Q: A tryptophan sits in a loop at the binding site of this target, an ASCH domain-containing protein from Streptosporangiaceae. How does the minibinder meet it?

Target: MRMLTVRQPWAALIVAGIKDVENRPWTTRYRGGLLIHAGRKTDAEGFELMEQLGVALEGPLLHGVILGSVNLTDIRRDSPSPWARLGENHWLLADAQPAVRPMTAIGALGLRPAPAGWEQAFAA

Starting binder: SESDLFARLDRIYREENGGEPLDGDDFNRAMNDLEVIDVDDDDEEEKRKLERDFREYLRRKRRAR

Co-folded model of the target and the binder:
């Protein structure tokens, strides 16, 4: 299990299963479970694209927490997804699962090991 | 943006490694080894500090090999 820090509203869109591609200028050989950590910043482009696509989110946008998890299935540069950014690596995300109890975590640059106790965010 | 920050680190990597591009595994290894926490893309001082730390990191690794 690894963790990736993502700005809002992108992080919430991913965990809701709405955004199926994450864009990064770098790639990794890692495939599998990926915790989505909502960083402290927002990206206005995310709200603009939501409006263009007619997409809405429920509830408040959280920051500084693990929001949920996805499965990183592949990384490509040719995704047709409306969430894919031309010229970046398209991280293909599946099996979005919201955390039962969002967990406070410190954001980081790059792909990190999952923090100790991350499983508690998904315990019923 | 993270694209800008990655481009800055890629430039440094190329300068230190004979023009070789920064790949994602090397980037992630460096960010983990340096324990880089939450860089503010709008804070030029934080970005310049990361650039300096990354250059020193690369030089240390080269000397150890």

A: Structures and binding changes alike are computed here, not measured. That tryptophan, Trp26, touches binder Phe6 and Phe27, while target Leu109 gathers binder Leu5, Phe27, Met31 and Val36. The binder's acidic loop, Asp40 to Asp42, pairs with target Arg7 and Lys41.

Q: What does D38H+V39E do to the binder?

A: Predicted binding is about unchanged, so the start remains the running best. His38 and Glu39 gain hydrogen bonds to the target backbone, but binder Asp40 and Asp41 lose salt bridges, perhaps offsetting the gains.

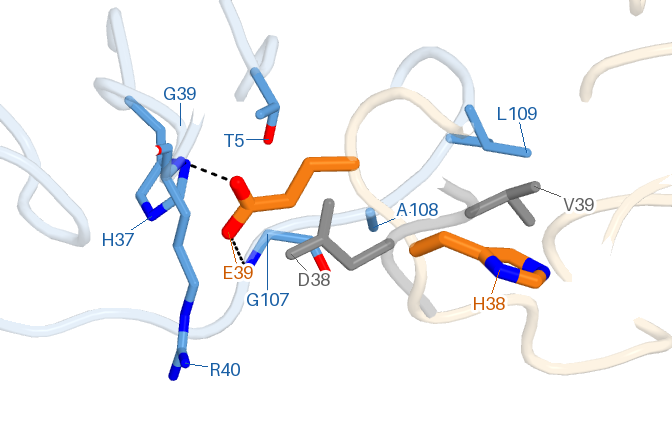
D38H+V39E near target Arg40, Gly107 and Leu109, with old side chains gray, new ones orange and target residues blue. Each close-up shows one of several predicted models, with close polar atoms joined by dashes; the description keeps to bonds found in a majority of the models.

Q: And E2L+D42N?

A: This mutant is expected to be a far weaker binder. It removes the charges that pair with target Arg24 and Lys41, but no reliable pose emerges to explain the loss.

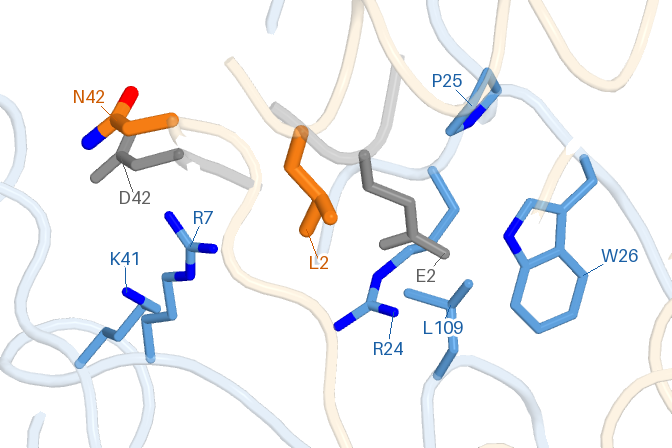
E2L+D42N with target Arg24, Trp26 and Lys41.

Q: What about E2V+D40R?

A: The calculation strongly disfavors it. Arginine replaces an aspartate paired with target Lys41, so repulsion is plausible, though the binder's placement is uncertain and Glu2 also changes.

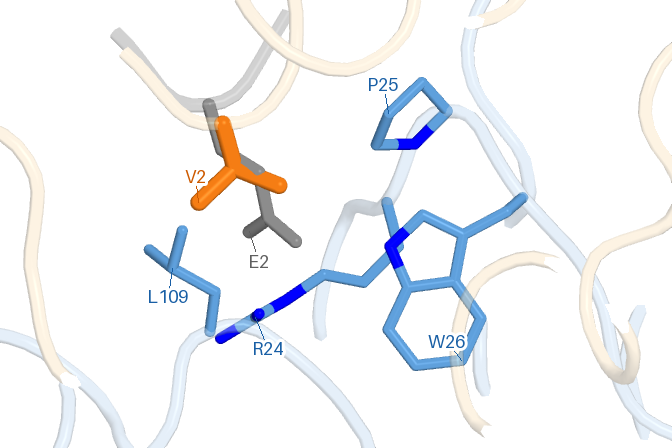
E2V beside target Arg24, Pro25 and Trp26.

Q: How does G24K+V36Y fare?

A: It is predicted to weaken binding greatly. Gly24 lies near target Trp26, and Val36 rests against target Leu109. Larger residues may crowd either spot, but the new geometry is unresolved.

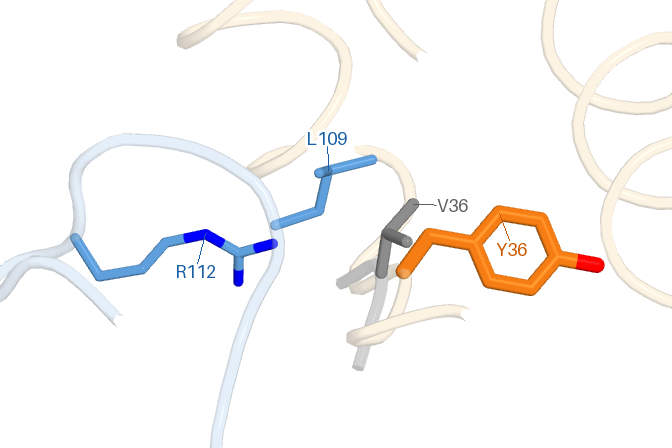
V36Y overlaid on the earlier pose, near target Leu109 and Arg112.

Q: And G24E+N32E?

A: Much weaker binding is expected. It replaces the glycine and an amide that hydrogen-bonds to the backbone of target Leu111. Without a dependable pose, the cause stays open.

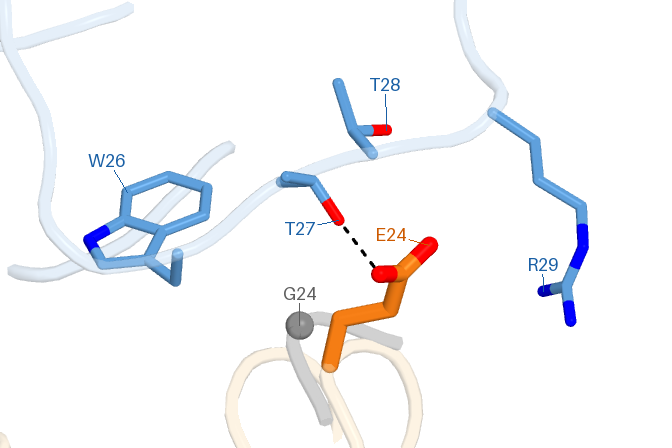
G24E near target Trp26, Thr27 and Thr28.

Q: What happens with E2L+D41Y?

A: It is predicted to strengthen binding and becomes the running best. Leu2, in the first helix, gives up the salt bridge to target Arg24 but lies against Arg24, Pro25 and Trp26. Tyr41 trades a salt bridge with target Arg7 for packing and a hydrogen bond. Neither substitution earns sole credit, though Leu2 is evidently tolerable here.

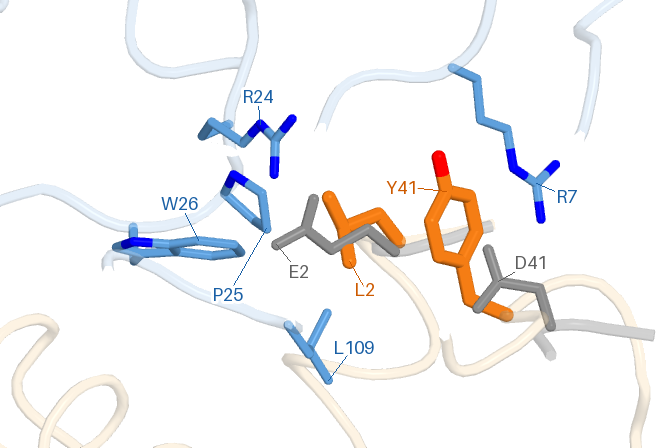
E2L+D41Y with target Arg7, Arg24, Pro25 and Trp26.

Q: From there, what does D25N+N28F do?

A: It is heavily disfavored by the calculation. In the second helix, Asn25 loses aspartate's hydrogen bond to target Thr28. Phe28 reaches target Trp26, but its ring cannot replace asparagine's hydrogen bond to the Leu111 backbone.

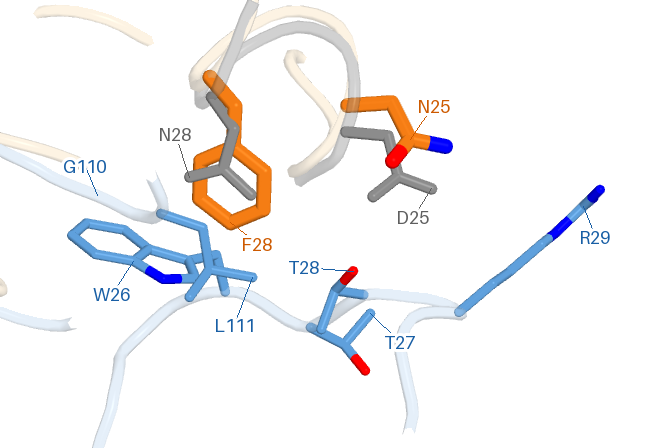
D25N+N28F with target Trp26, Thr28 and Leu111.

Q: And L2F+D38N?

A: This is expected to be a weaker binder. Phe2 exchanges contact with target Arg24 for Leu109, while Asn38 gives up aspartate's salt bridge to target Arg40.

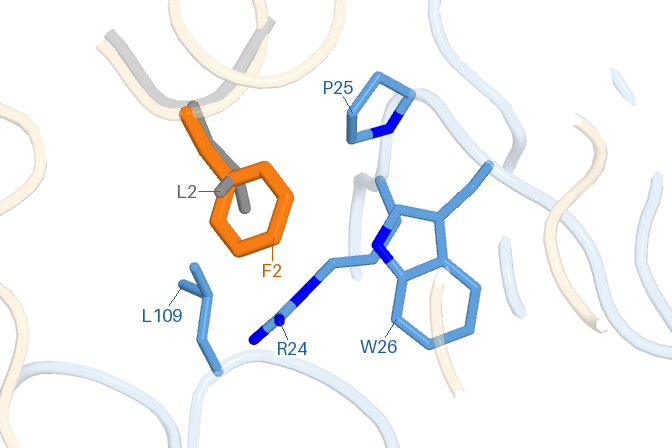
L2F among target Arg24, Trp26 and Leu109.

Q: What of G24H+N28Y?

A: Predicted binding falls sharply. Both substitutions add bulk to the second helix, possibly too much near target Trp26 and Leu111, but no trustworthy structure confirms that.

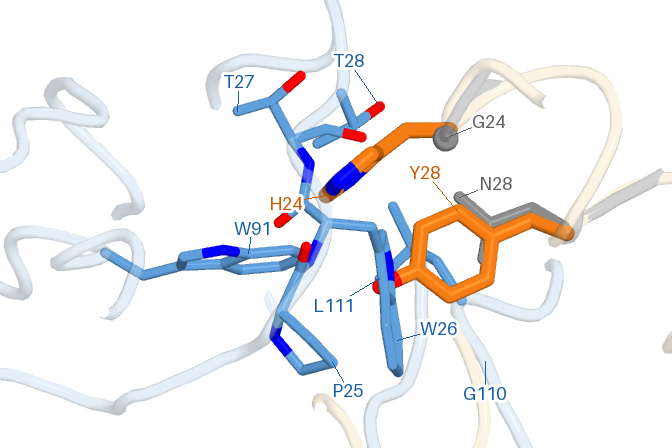
G24H+N28Y overlaid on the earlier pose, near target Trp26 and Leu111.

Q: How about N28D+D38N?

A: The calculation finds little difference, and the running best stays. Asp28 keeps the hydrogen bond to target Leu111 and adds one to Trp26, perhaps balancing Asn38's loss of the Arg40 salt bridge.

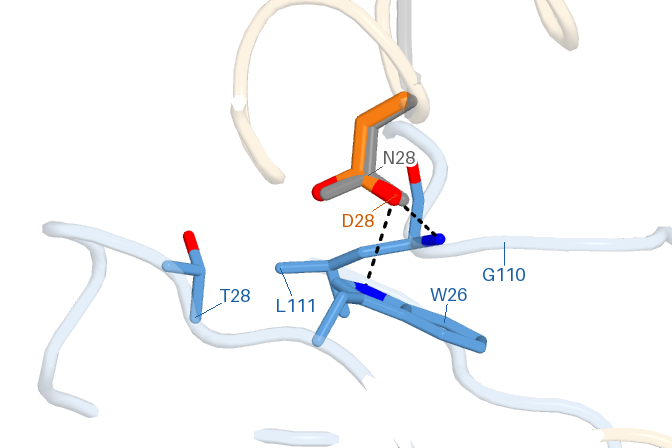
N28D with target Trp26 and Leu111.

Q: And N28H+V39W?

A: This mutant is expected to be a stronger binder, and both substitutions carry forward. His28 keeps the bond to target Leu111 while adding contact with Trp26 and Gly110. Trp39 touches target Leu109, as valine does, and binder Asp38 gains a backbone hydrogen bond with target Gly107.

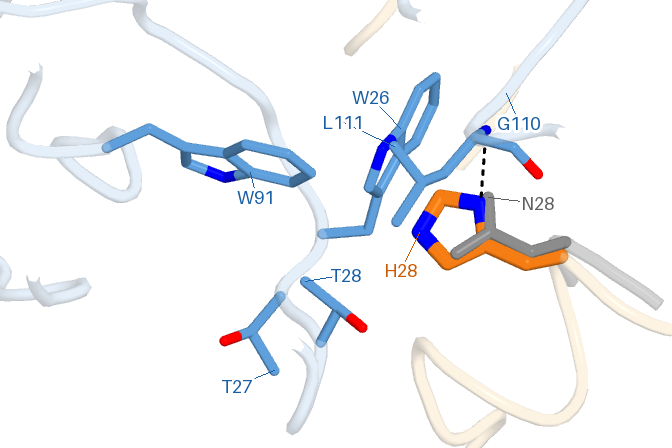
N28H beside target Trp26, Gly110 and Leu111.

Q: What does H28M+L50G do?

A: It is predicted to weaken binding substantially. Met28 has histidine's neighbors but lacks its hydrogen bond. Leu50 only grazes target Leu109, so glycine there may instead destabilize the binder's third helix.

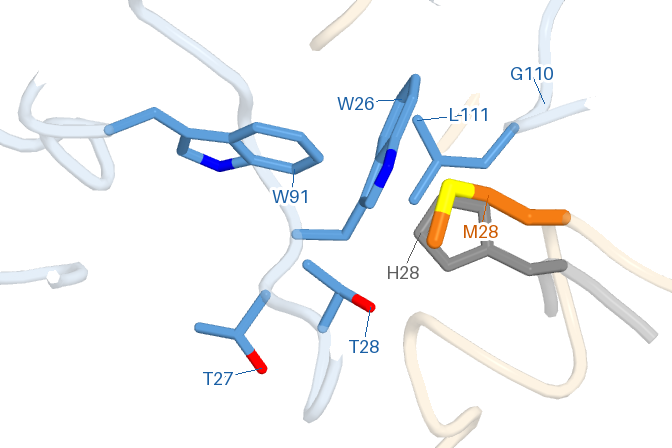
H28M near target Trp26, Gly110 and Leu111.

Q: And D25T+V36I?

A: The calculation disfavors it. Thr25 loses the hydrogen bonds to target Thr28 and Arg29. Ile36 stays against target Leu109, but its backbone no longer bonds to Arg112.

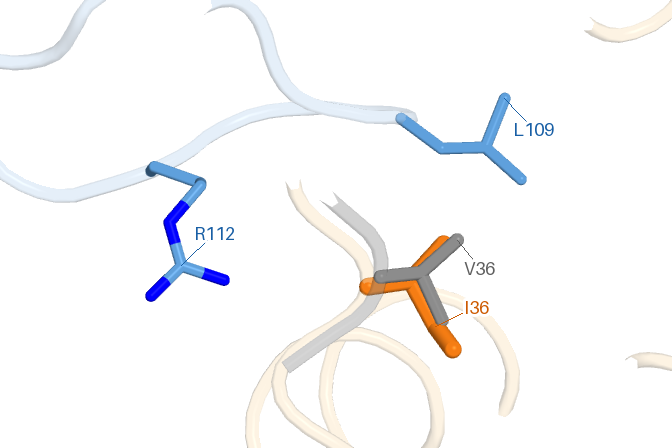
V36I with target Leu109 and Arg112.

Q: What about H28S+W39M?

A: It is favored by the calculation and becomes the running best. Ser28 keeps the bond to target Leu111 while shedding contact with Trp26 and Gly110, and Met39 only brushes Leu109. Binder Phe27 now reaches target Gly110, but the contacts do not clearly explain the gain.

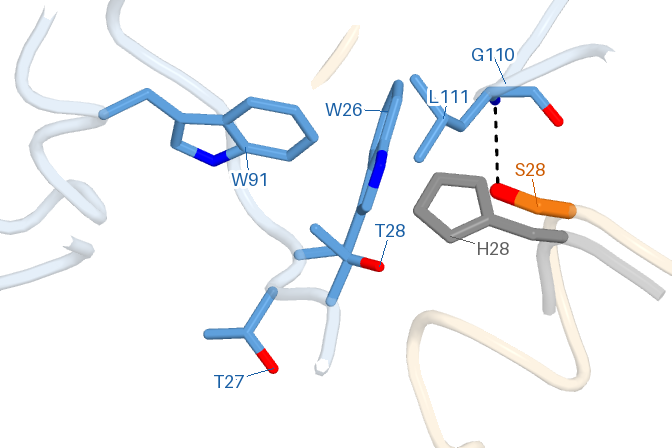
H28S beside target Trp26, Gly110 and Leu111.

Q: How does L5Y+D42S fare?

A: Weaker binding is predicted. Tyr5 finds no lasting partner where leucine skims target Leu109. Ser42 loses the salt bridge to target Arg7, as does binder Asp40, suggesting that the loop's charge matters.

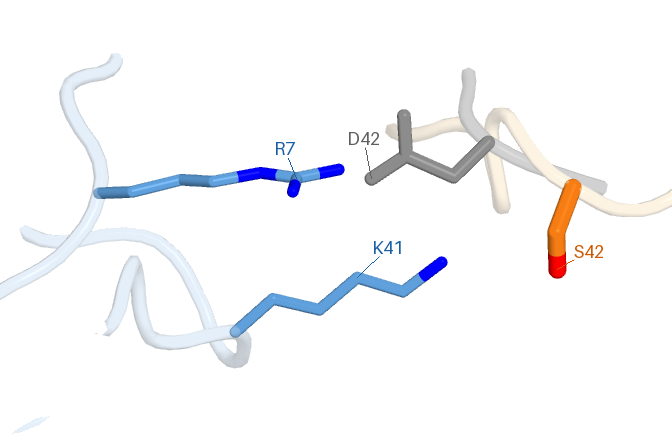
D42S near target Arg7 and Lys41.

Q: And S3A+D25L?

A: This is expected to be a much weaker binder. Both new side chains are nonpolar: Ala3 loses the hydrogen bond to target Glu88, and Leu25 those to target Thr28 and Arg29.

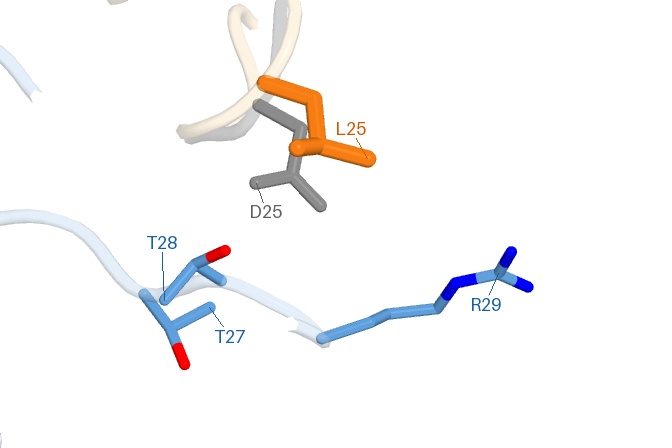
D25L with target Thr27, Thr28 and Arg29.

Q: What happens with L2F+F27A?

A: The calculation strongly disfavors it. Phe2 adds contact with target Leu109, but Ala27 lacks the ring that spans target Trp26, Leu109 and Gly110. That gap probably contributes, although no mutant isolates it.

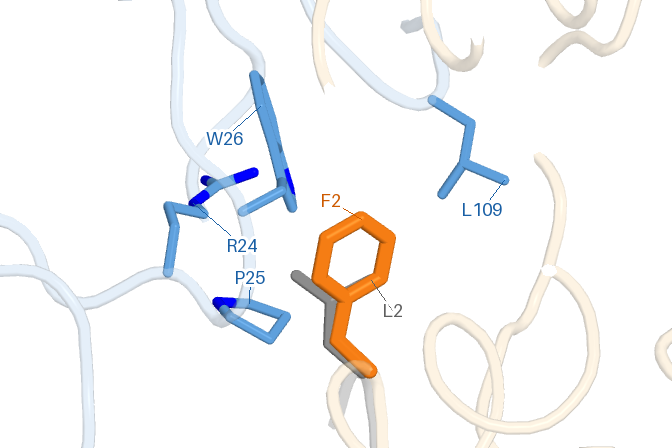
L2F with target Arg24, Pro25, Trp26 and Leu109.

Q: And D25Q+D40G?

A: It is predicted to weaken binding greatly. Gln25, though polar, loses the bonds to target Thr28 and Arg29. Gly40 forfeits salt bridges with target Arg7 and Lys41, and binder Tyr41 loses its hydrogen bond to Arg7.

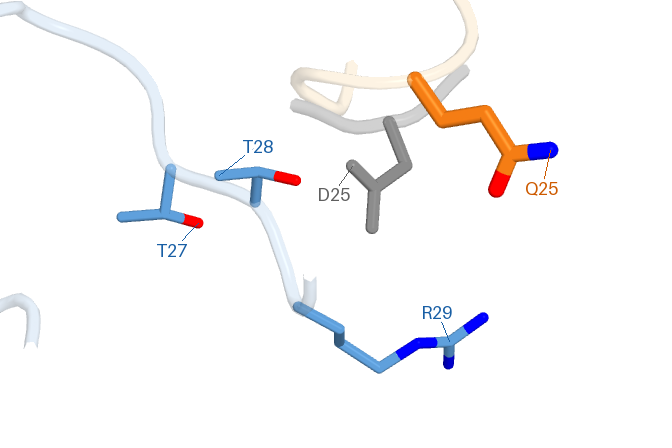
D25Q near target Thr27, Thr28 and Arg29.

Q: Which design comes out best overall?

A: The one carrying E2L+N28S+V39M+D41Y, which has a confidently modelled interface and is expected to be a far stronger binder than the start.

Final binder: SLSDLFARLDRIYREENGGEPLDGDDFSRAMNDLEVIDMDYDDEEEKRKLERDFREYLRRKRRAR

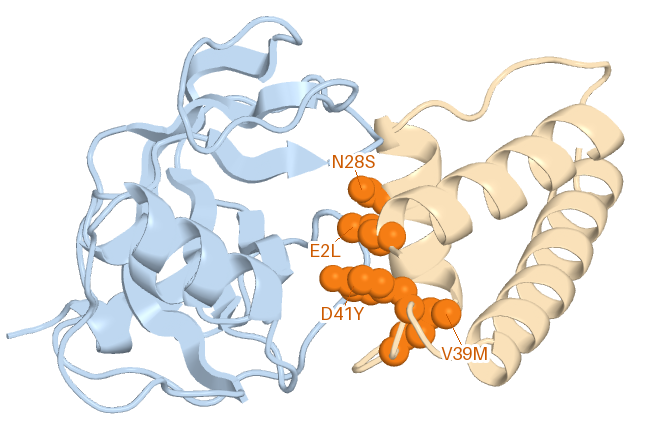
The final complex, with the target pale blue, the binder pale orange and changed side chains as orange spheres.

Q: So what does this target want from a binder?

A: The predictions favor nonpolar cover for target Pro25, Trp26 and Leu109, supplied by binder Leu2, Phe6, Phe27, Met31 and Val36. Beside that patch, they favor specific hydrogen bonds. Every mutant replacing binder Asp25 loses its bond to target Thr28 and is disfavored. Binder position 28 accepts asparagine, aspartate, histidine or serine, all bonding to the target's Leu111 backbone. In the binder's loop, Asp38, Asp40 and Asp42 complement target Arg40, Lys41 and Arg7, with Tyr41 against Arg7.

Because substitutions come in pairs, each preference is an inference. Still, the predictions argue against enlarging binder Gly24, shrinking Phe27, putting a nonpolar side chain at position 28, or removing the negative charge at positions 25, 40 and 42.